Redesigning a nanobody against a plasmid stabilization protein

The starting design is a 123-residue nanobody (VHH) that sits across a strand and the neighbouring helices of its target, a plasmid stabilization protein from Candidatus Woykebacteria.

Target sequence: MIVRITRRAEKELEALAPTIRAKVWKHIHTLETFPYPKGSVKLKGSGDIYRIRVGNYRILYIPNKNKISVMRIRHRREAYR

Starting binder sequence: QVQLQESGGGLVQAGGSLRLSCTASGRTAATFAMGWFRQAPGKDREFVAAINLIIDSTDNAGSVKGRFTISRDNAKNTVYLQMNSLKPEDTAVYYCAATLTSSYRSAEDYDYWGQGTQVTVSS

A model of the two together, with the target as the first chain:
């Protein structure tokens, strides 16, 4: 699978503390080989969004054919408006 | 977002060596890989080498295999291209590039580009 980091996720990765960023990157790299790792959850709704939990953060991604787009890296306590 | 600055180009005799450097600055945390491309006059940009910044795996074009080595220095956000046994055919502008994708062999995979540095190999 080809993994791409979106512009939004690029900004969110840059904002992470180095230790959590390394953990997040480990999970992102794994998606190249295992697009649906244990603990990955498909979110209800349009767009076929999946979620992986990494500590207090969530990786949101969209698999489509041979590509995966990493859409967001979100803290679990962030409110959506 | 990511700025890339090449250095180390110049004129060298055939059989000689050069070491190119590329320093990355800005929002580098999402960079999957960095690579080198080259472009000779009248030709398209050609893949030379790349390094995956997550696992440090490297990949070289067949035309430079055994002669060129890509490496990096994490502390300085710098990638190097050690070019040995240079040939006149290696004469080109060498570009550093960075990608947000795990695919890295095509110029179309790359999001950020340096301005290039000239390498000229005389016979």
């Amino acid at each position: 699978m080809i993994v791409r980091i979106t512009r939004r996720a690029e900004k969110e990765l840059e904002a992470l503390a180095p230790t959590i960023r390394a953990k997040v990157w480990k999970h992102i790299h794994t998606l190249e080989t295992f697009p649906y790792p244990k603990g990955s959850v498909k979110l209800k709704g349009s767009g076929d969004i999946y979620r992986i939990r990494v500590g207090n953060y969530r990786i949101l991604y969209i698999p489509n054919k041979n590509k995966i787009s990493v859409m967001r890296i979100r803290h679990r306590r962030e409110a959506y408006r | 977002q990511v700025q890339l600055q090449e250095s180390g180009g110049g004129l060298v005799q055939a059989g000689g060596s050069l070491r190119l450097s590329c320093t990355a600055s800005g929002r580098t945390a999402a960079t999957f890989a960095m690579g080198w491309f080259r472009q000779a006059p009248g030709k398209d940009r050609e893949f030379v080498a790349a390094i995956n910044l997550i696992i440090d795996s490297t990949d070289n074009a067949g035309s430079v295999k055994g002669r060129f080595t890509i490496s990096r220095d994490n502390a300085k956000n710098t990638v190097y291209l050690q070019m040995n046994s240079l040939k006149p055919e290696d004469t080109a502008v060498y570009y550093c590039a960075a990608t947000l994708t795990s695919s890295y062999r095509s110029a179309e995979d790359y999001d950020y580009w340096g301005q290039g540095t000239q390498v000229t190999v005389s016979s």

No binding was measured; all structures and outcomes here are computed predictions. Numbering is sequential along each chain and follows no antibody scheme.

The binder's CDR3 runs along the strand, where Leu100 and Ser102 form backbone hydrogen bonds with target Ile5 and Val3. Binder Asp111 makes a salt bridge with target Arg4, and binder Tyr112 hydrogen-bonds to target Arg7 and Glu10. From CDR1, Ala29 and Ala30 lie close against the surface, while Phe32 meets a hydrophobic patch of target Val3, Ile5, Trp25 and Ile28. From CDR2, Ile54 and Ile55 rest on target His29. Each round makes substitutions in the running best, which stays in place unless a variant improves on it.

1. L100W is predicted to make the binder hold the target far less well. Binder Leu100 pairs with the backbone of target Ile5 and leans on target Glu10, whereas the tryptophan variant cannot be placed reliably. The bulky indole may not fit where the backbones draw so close.

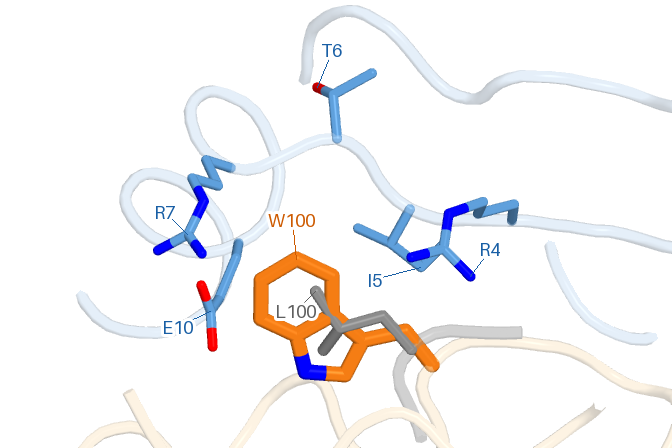
L100W beside target Arg4, Ile5, Arg7 and Glu10, with the old side chain in gray, the new one in orange and target residues in blue. Each close-up shows one of several predicted models, with close polar atoms joined by dashes; some don't hold up in repeat predictions, and the text doesn't count them.

2. For R27Q, the computed verdict is little or no change. Binder Arg27 touches target Lys11 and Glu14, which puts like charges close together. Glutamine removes that repulsion and stays against Glu14, but gives up the Lys11 contact, so the effects may cancel. Arg27 is retained.

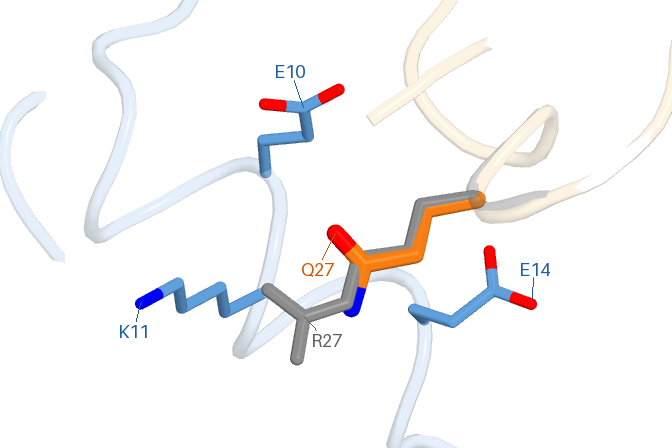
R27Q with target Glu10, Lys11 and Glu14.

3. With T31V+F32Y+S102I, predicted binding gets far worse. Binder Thr31 only grazes target Trp25, but Phe32 covers the hydrophobic patch, and the Ser102 side chain hydrogen-bonds to target Glu32 and the Val3 backbone. Isoleucine has no hydroxyl for those bonds. Still, no dependable structure emerges, and no single substitution can be blamed.

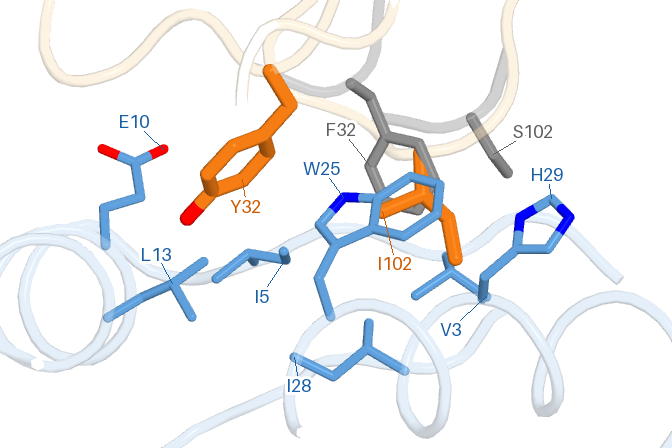
S102I and F32Y near target Val3, Ile5, Trp25 and Ile28.

4. I54L+L100V+T101S improves predicted binding and becomes the running best. Binder Val100 keeps the backbone bond to target Ile5 and now packs against that residue too, plausibly because a compact, β-branched side chain suits a strand. Elsewhere in the binder, Leu54 loses contact with target Trp25, Ser101 eases off target Arg4, Tyr112 loses its bond to target Arg7, and Ala29 gains contact with target Leu13. With gains and losses so mixed, the credit belongs to the set.

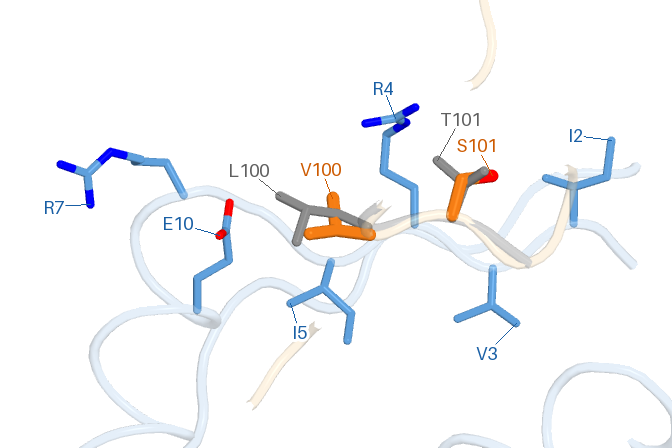
L100V and T101S along target Ile2, Val3, Arg4 and Ile5.

5. The D109N+D111A variant is expected to bind far less tightly than the running best. Binder Asp109 brushes target Arg4, while Asp111 forms the salt bridge to it. With both acids neutralized, the binder has no well-defined position, perhaps because the arginine is left without a countercharge.

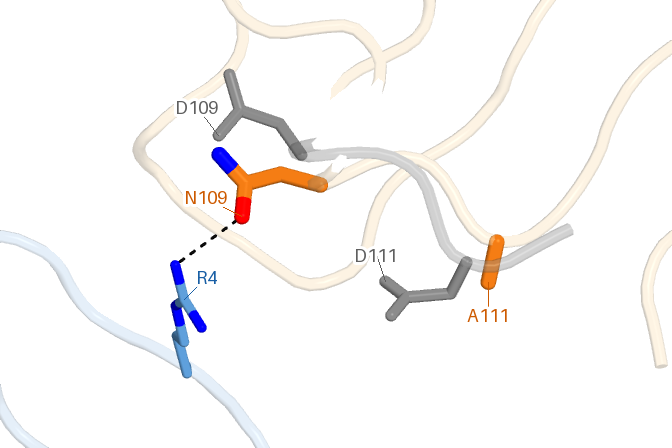
D109N and D111A around target Arg4.

6. A29P makes the binder far weaker in the prediction. Binder Ala29 nestles among target Leu13, Glu14 and Arg21, with backbone hydrogen bonds to Glu14 and Trp25. Pro29 holds no lasting contact, and its neighbour Thr28 also loses a backbone bond to target Glu14. Proline lacks an amide hydrogen and restricts the backbone, which probably disrupts this part of CDR1.

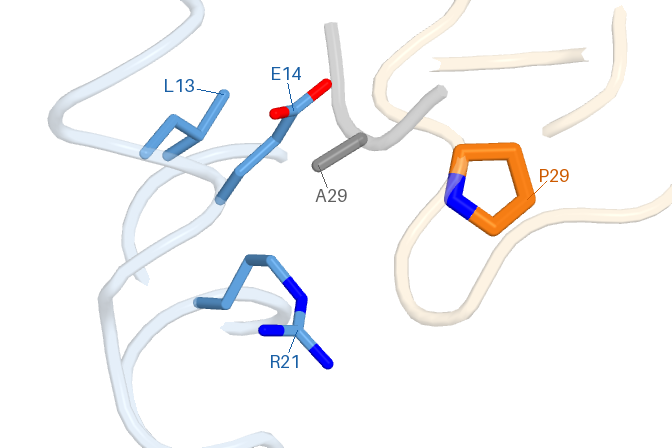
A29P with target Leu13, Glu14 and Arg21.

7. The computed verdict on A30P+F32M+V100W is strongly detrimental. Binder Ala30, Phe32 and Val100 all touch target Ile5 beforehand, and the variant yields no trustworthy arrangement. Tryptophan at position 100 is harmful alone in round 1 and may be enough here, leaving the proline and methionine unjudged.

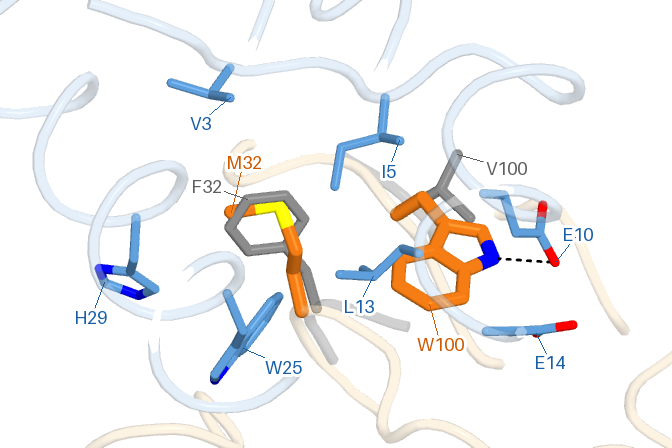
V100W and F32M near target Val3, Ile5, Glu10 and Trp25.

8. When it comes to R27G+F32T+S103R, modelled binding falls sharply. The substitutions strip away the binder side chain lying on target Lys11 and Glu14, remove the ring from the hydrophobic patch, and put a long, charged residue beside target Ile2. Any of these could matter, and the resulting complex is too uncertain to tell them apart.

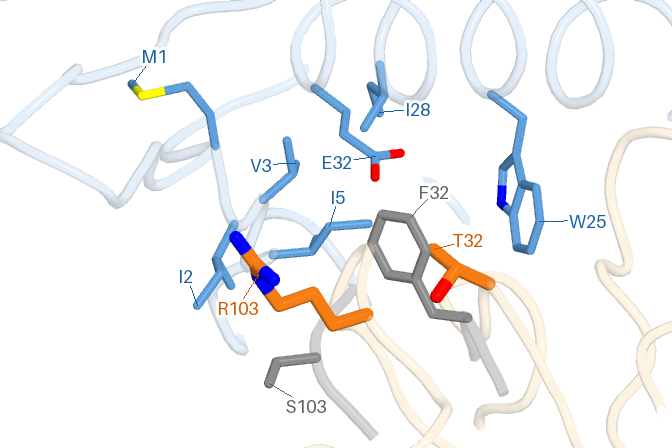
F32T and S103R with target Ile2, Val3, Trp25 and Glu32.

9. T28V has no appreciable effect on predicted binding and is not kept. Binder Thr28 bonds to target Glu14 through its backbone, and the similarly shaped valine does the same. The threonine hydroxyl therefore seems dispensable.

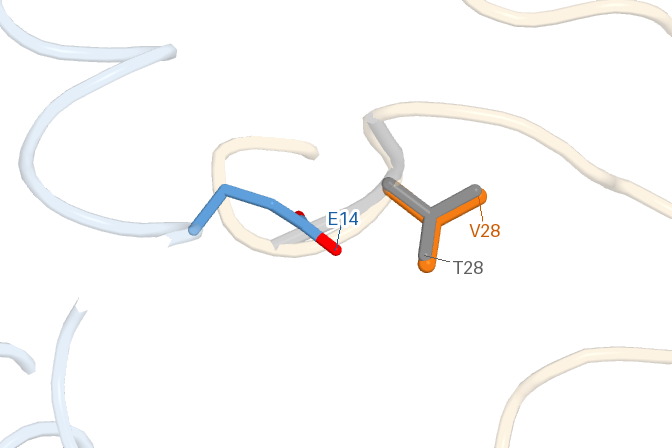
T28V beside target Glu14.

10. The A29R+D111P variant is expected to bind much more weakly than the running best. Arginine replaces the small binder alanine next to target Arg21, inviting crowding and repulsion, while proline removes the acid paired with target Arg4. Both are plausible causes, but there is no reliable structure to check them against.

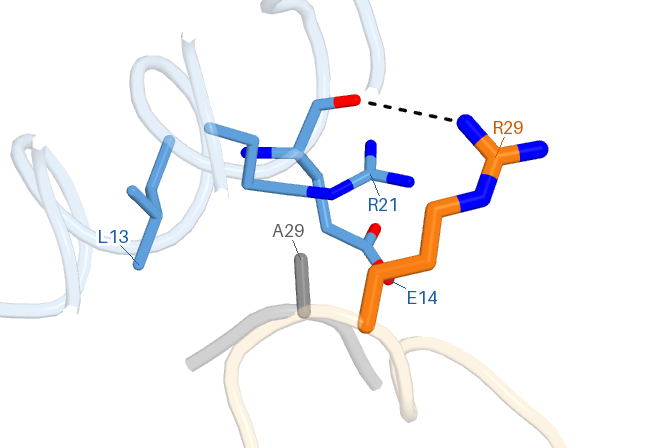
A29R with target Leu13, Glu14 and Arg21.

11. D111N is predicted to loosen the binder's grip greatly. Asparagine is nearly the shape of aspartate but uncharged, and binder Asn111 loses the salt bridge to target Arg4 without finding another stable partner. Binder Ser101 now touches Arg4, while binder Thr28 loses its bond to target Glu14. Because this substitution stands alone, it is good evidence that the negative charge matters.

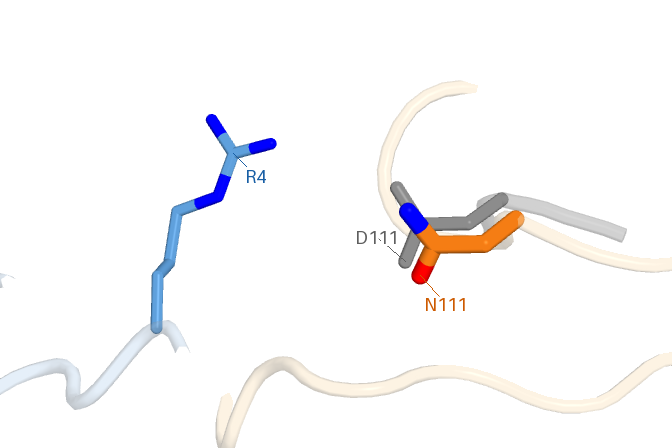
D111N beside target Arg4.

12. For A29P+A30F, the computed verdict is a large loss. The binder's alanines fit closely against the target, Ala29 by Glu14 and Ala30 by Ile5 and Glu10, and the variant finds no convincing placement. Since A29P is damaging alone, this round says little about phenylalanine at position 30.

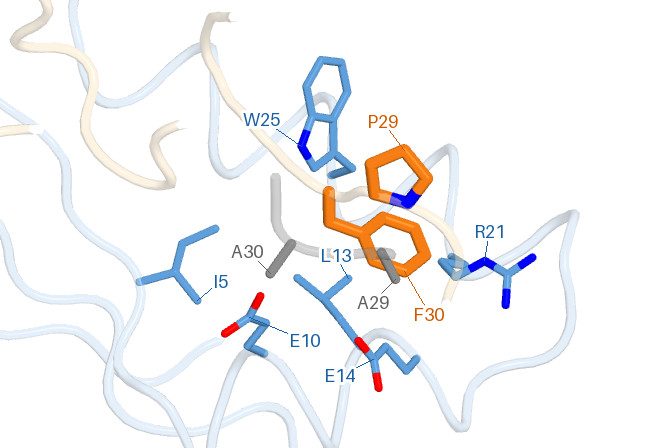
A30F and A29P near target Ile5, Glu10, Glu14 and Arg21.

13. With T31L+L54F, predicted binding gets better, and both substitutions join the running best. Binder Leu54 touches only target His29, whereas Phe54 spreads over target Trp25, Lys26 and His29. A broad ring plausibly suits these aromatic residues and the lysine's hydrocarbon stem. Binder Ser102 also gains packing against target Val3. Binder Leu31 merely skims target Trp25, as threonine does, so the contacts point to Phe54, although neither substitution is tested alone.

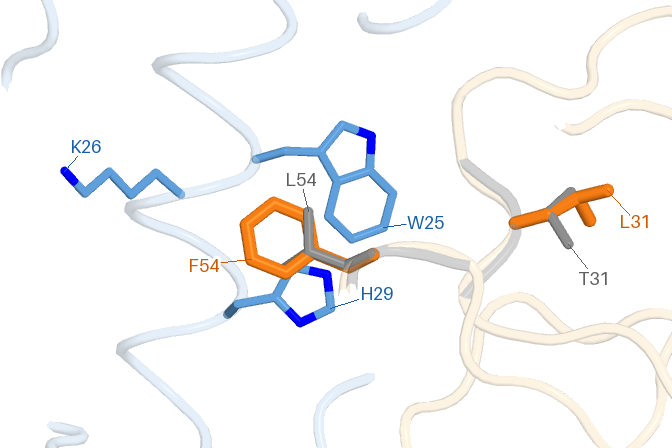
L54F and T31L with target Trp25, Lys26 and His29.

14. A30L+F32I+S103G greatly weakens predicted binding. In the binder, it enlarges the alanine facing target Ile5 and Glu10, replaces the ring on the hydrophobic patch with a branched chain, and deletes the side chain beside target Ile2. Poorer fit is a reasonable guess, but the new contacts cannot be determined.

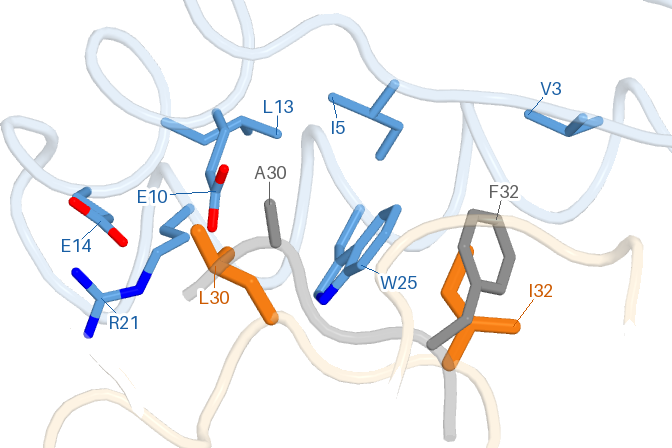
A30L and F32I near target Val3, Ile5, Glu10 and Trp25.

15. The L31P+F32Y variant is expected to bind far less tightly than the running best. Binder Leu31 hardly meets the target, while Phe32 is well engaged with the hydrophobic patch. The variant has no clear bound arrangement. Proline could distort CDR1 even from a peripheral position, or the added hydroxyl could fit badly; this round cannot separate the two.

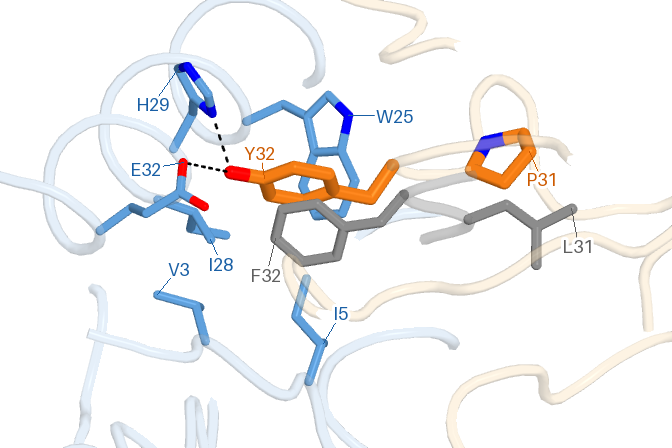
F32Y and L31P with target Val3, Trp25, His29 and Glu32.

16. G26D+T28S+D109E leaves the binder far weaker in the prediction. Binder Glu109 gains a salt bridge and a backbone hydrogen bond with target Arg4, but the start of CDR1 lets go: Ser28 lacks the bond to target Glu14, Arg27 leaves target Lys11 and Glu14, and Asp26 makes no persistent contact. Repulsion between that new aspartate and target Glu14 may contribute. A new salt bridge evidently need not outweigh losses elsewhere.

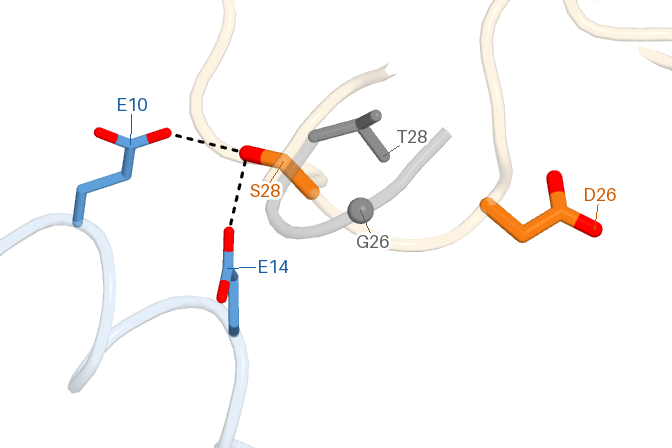
T28S and G26D near target Glu10 and Glu14.

17. The computed verdict on S102A+D111K is severely detrimental. Alanine removes the binder hydroxyl that bonds to target Val3 and Glu32, and lysine puts a positive charge opposite target Arg4. The variant's position is uncertain. Given round 11, charge reversal may suffice, so the serine's contribution remains unresolved.

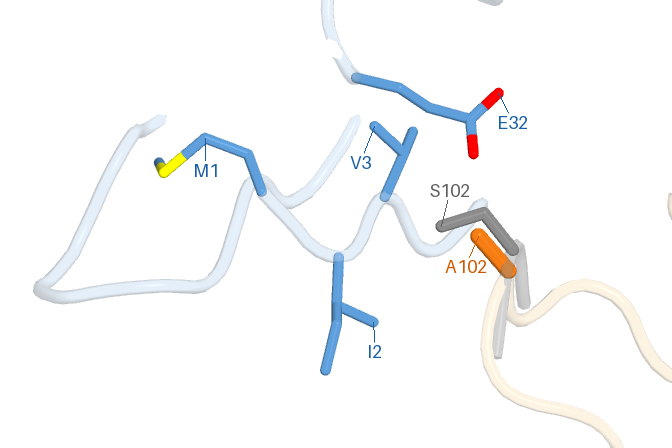
S102A, with the variant laid onto the earlier design's pose, beside target Met1, Ile2, Val3 and Glu32.

18. When it comes to F32Y alone, predicted binding improves, giving a new running best. Binder Tyr32 stays on target Val3 and Trp25, gives up Ile5, Ile28 and His29, and hydrogen-bonds to target Glu32. Binder Ser102 loses its own bond to that glutamate, while Ser101 gains one to the target Val3 backbone. Tyrosine seems to suit a hydrophobic patch with an acidic rim. The losses in rounds 3 and 15 therefore probably stem from the accompanying substitutions or the combinations.

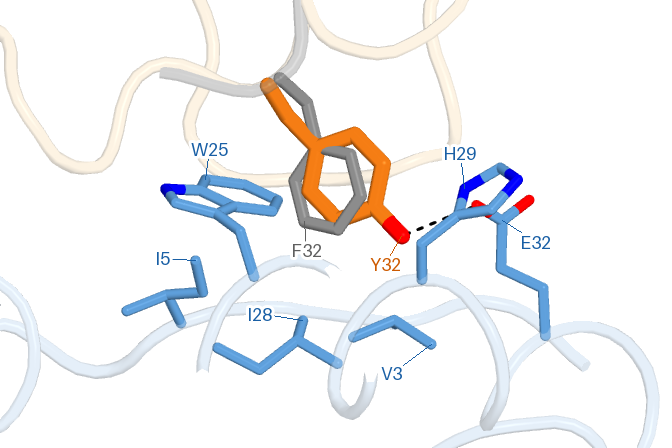
F32Y with target Val3, Ile5, Trp25 and Glu32.

19. Y32F+V100F sharply weakens predicted binding. Restoring binder Phe32 removes the hydrogen bond to target Glu32. Binder Phe100 keeps its backbone bond to target Ile5 but loses valine's packing against target Arg4 and Ile5, and binder Thr28 and Ser101 lose hydrogen bonds as well. Undoing round 18 probably explains part of the loss, and a large ring at position 100 may add to it.

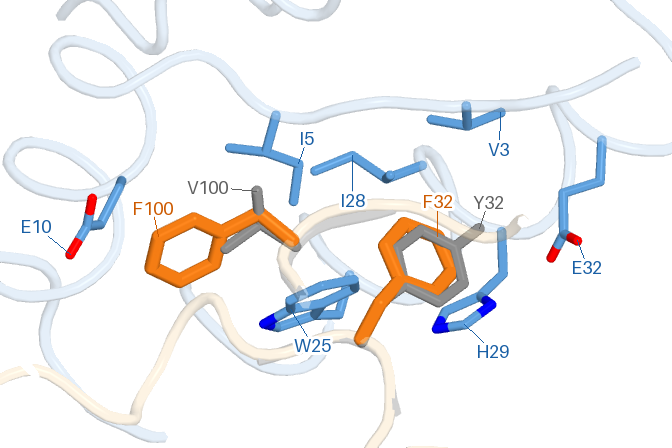
Y32F and V100F near target Val3, Ile5, Glu10 and Glu32.

The overall best is the design from round 18. It carries T31L+F32Y+I54F+L100V+T101S relative to the start and is predicted to bind far better, with a confidently modelled interface.

Final binder sequence: QVQLQESGGGLVQAGGSLRLSCTASGRTAALYAMGWFRQAPGKDREFVAAINLFIDSTDNAGSVKGRFTISRDNAKNTVYLQMNSLKPEDTAVYYCAATVSSSYRSAEDYDYWGQGTQVTVSS

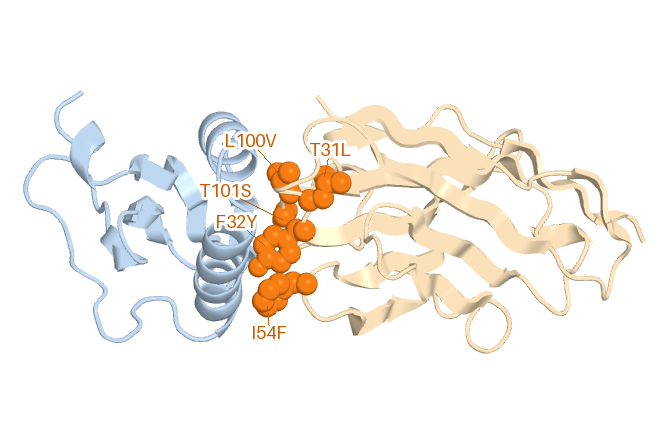
The final complex, with the target in pale blue, the binder in pale orange and the side chains that differ from the start as orange spheres.

The predictions favor a binder whose CDR3 pairs backbone to backbone with target Val3 and Ile5. They favor an aliphatic residue such as valine at binder position 100 and, especially, aspartate at 111 opposite target Arg4. Binder Ser101 and Ser102 add hydrogen bonds along the strand, though neither is tested alone. Against the helices, the preferred binder residues are Tyr32, reaching from the hydrophobic patch to target Glu32, and probably Phe54, spanning target Trp25, Lys26 and His29. Alanine fits at binder position 29, where the backbone bonds to the target, and apparently at 30, while positions 27 and 28 tolerate glutamine and valine respectively.

The clearest things to avoid in the binder are loss of the negative charge at 111, proline at 29 and tryptophan at 100. Combined substitutions also caution, less firmly, against other CDR1 prolines, bulk at 30, non-aromatic residues at 32, phenylalanine at 100 and an added acid near target Glu14.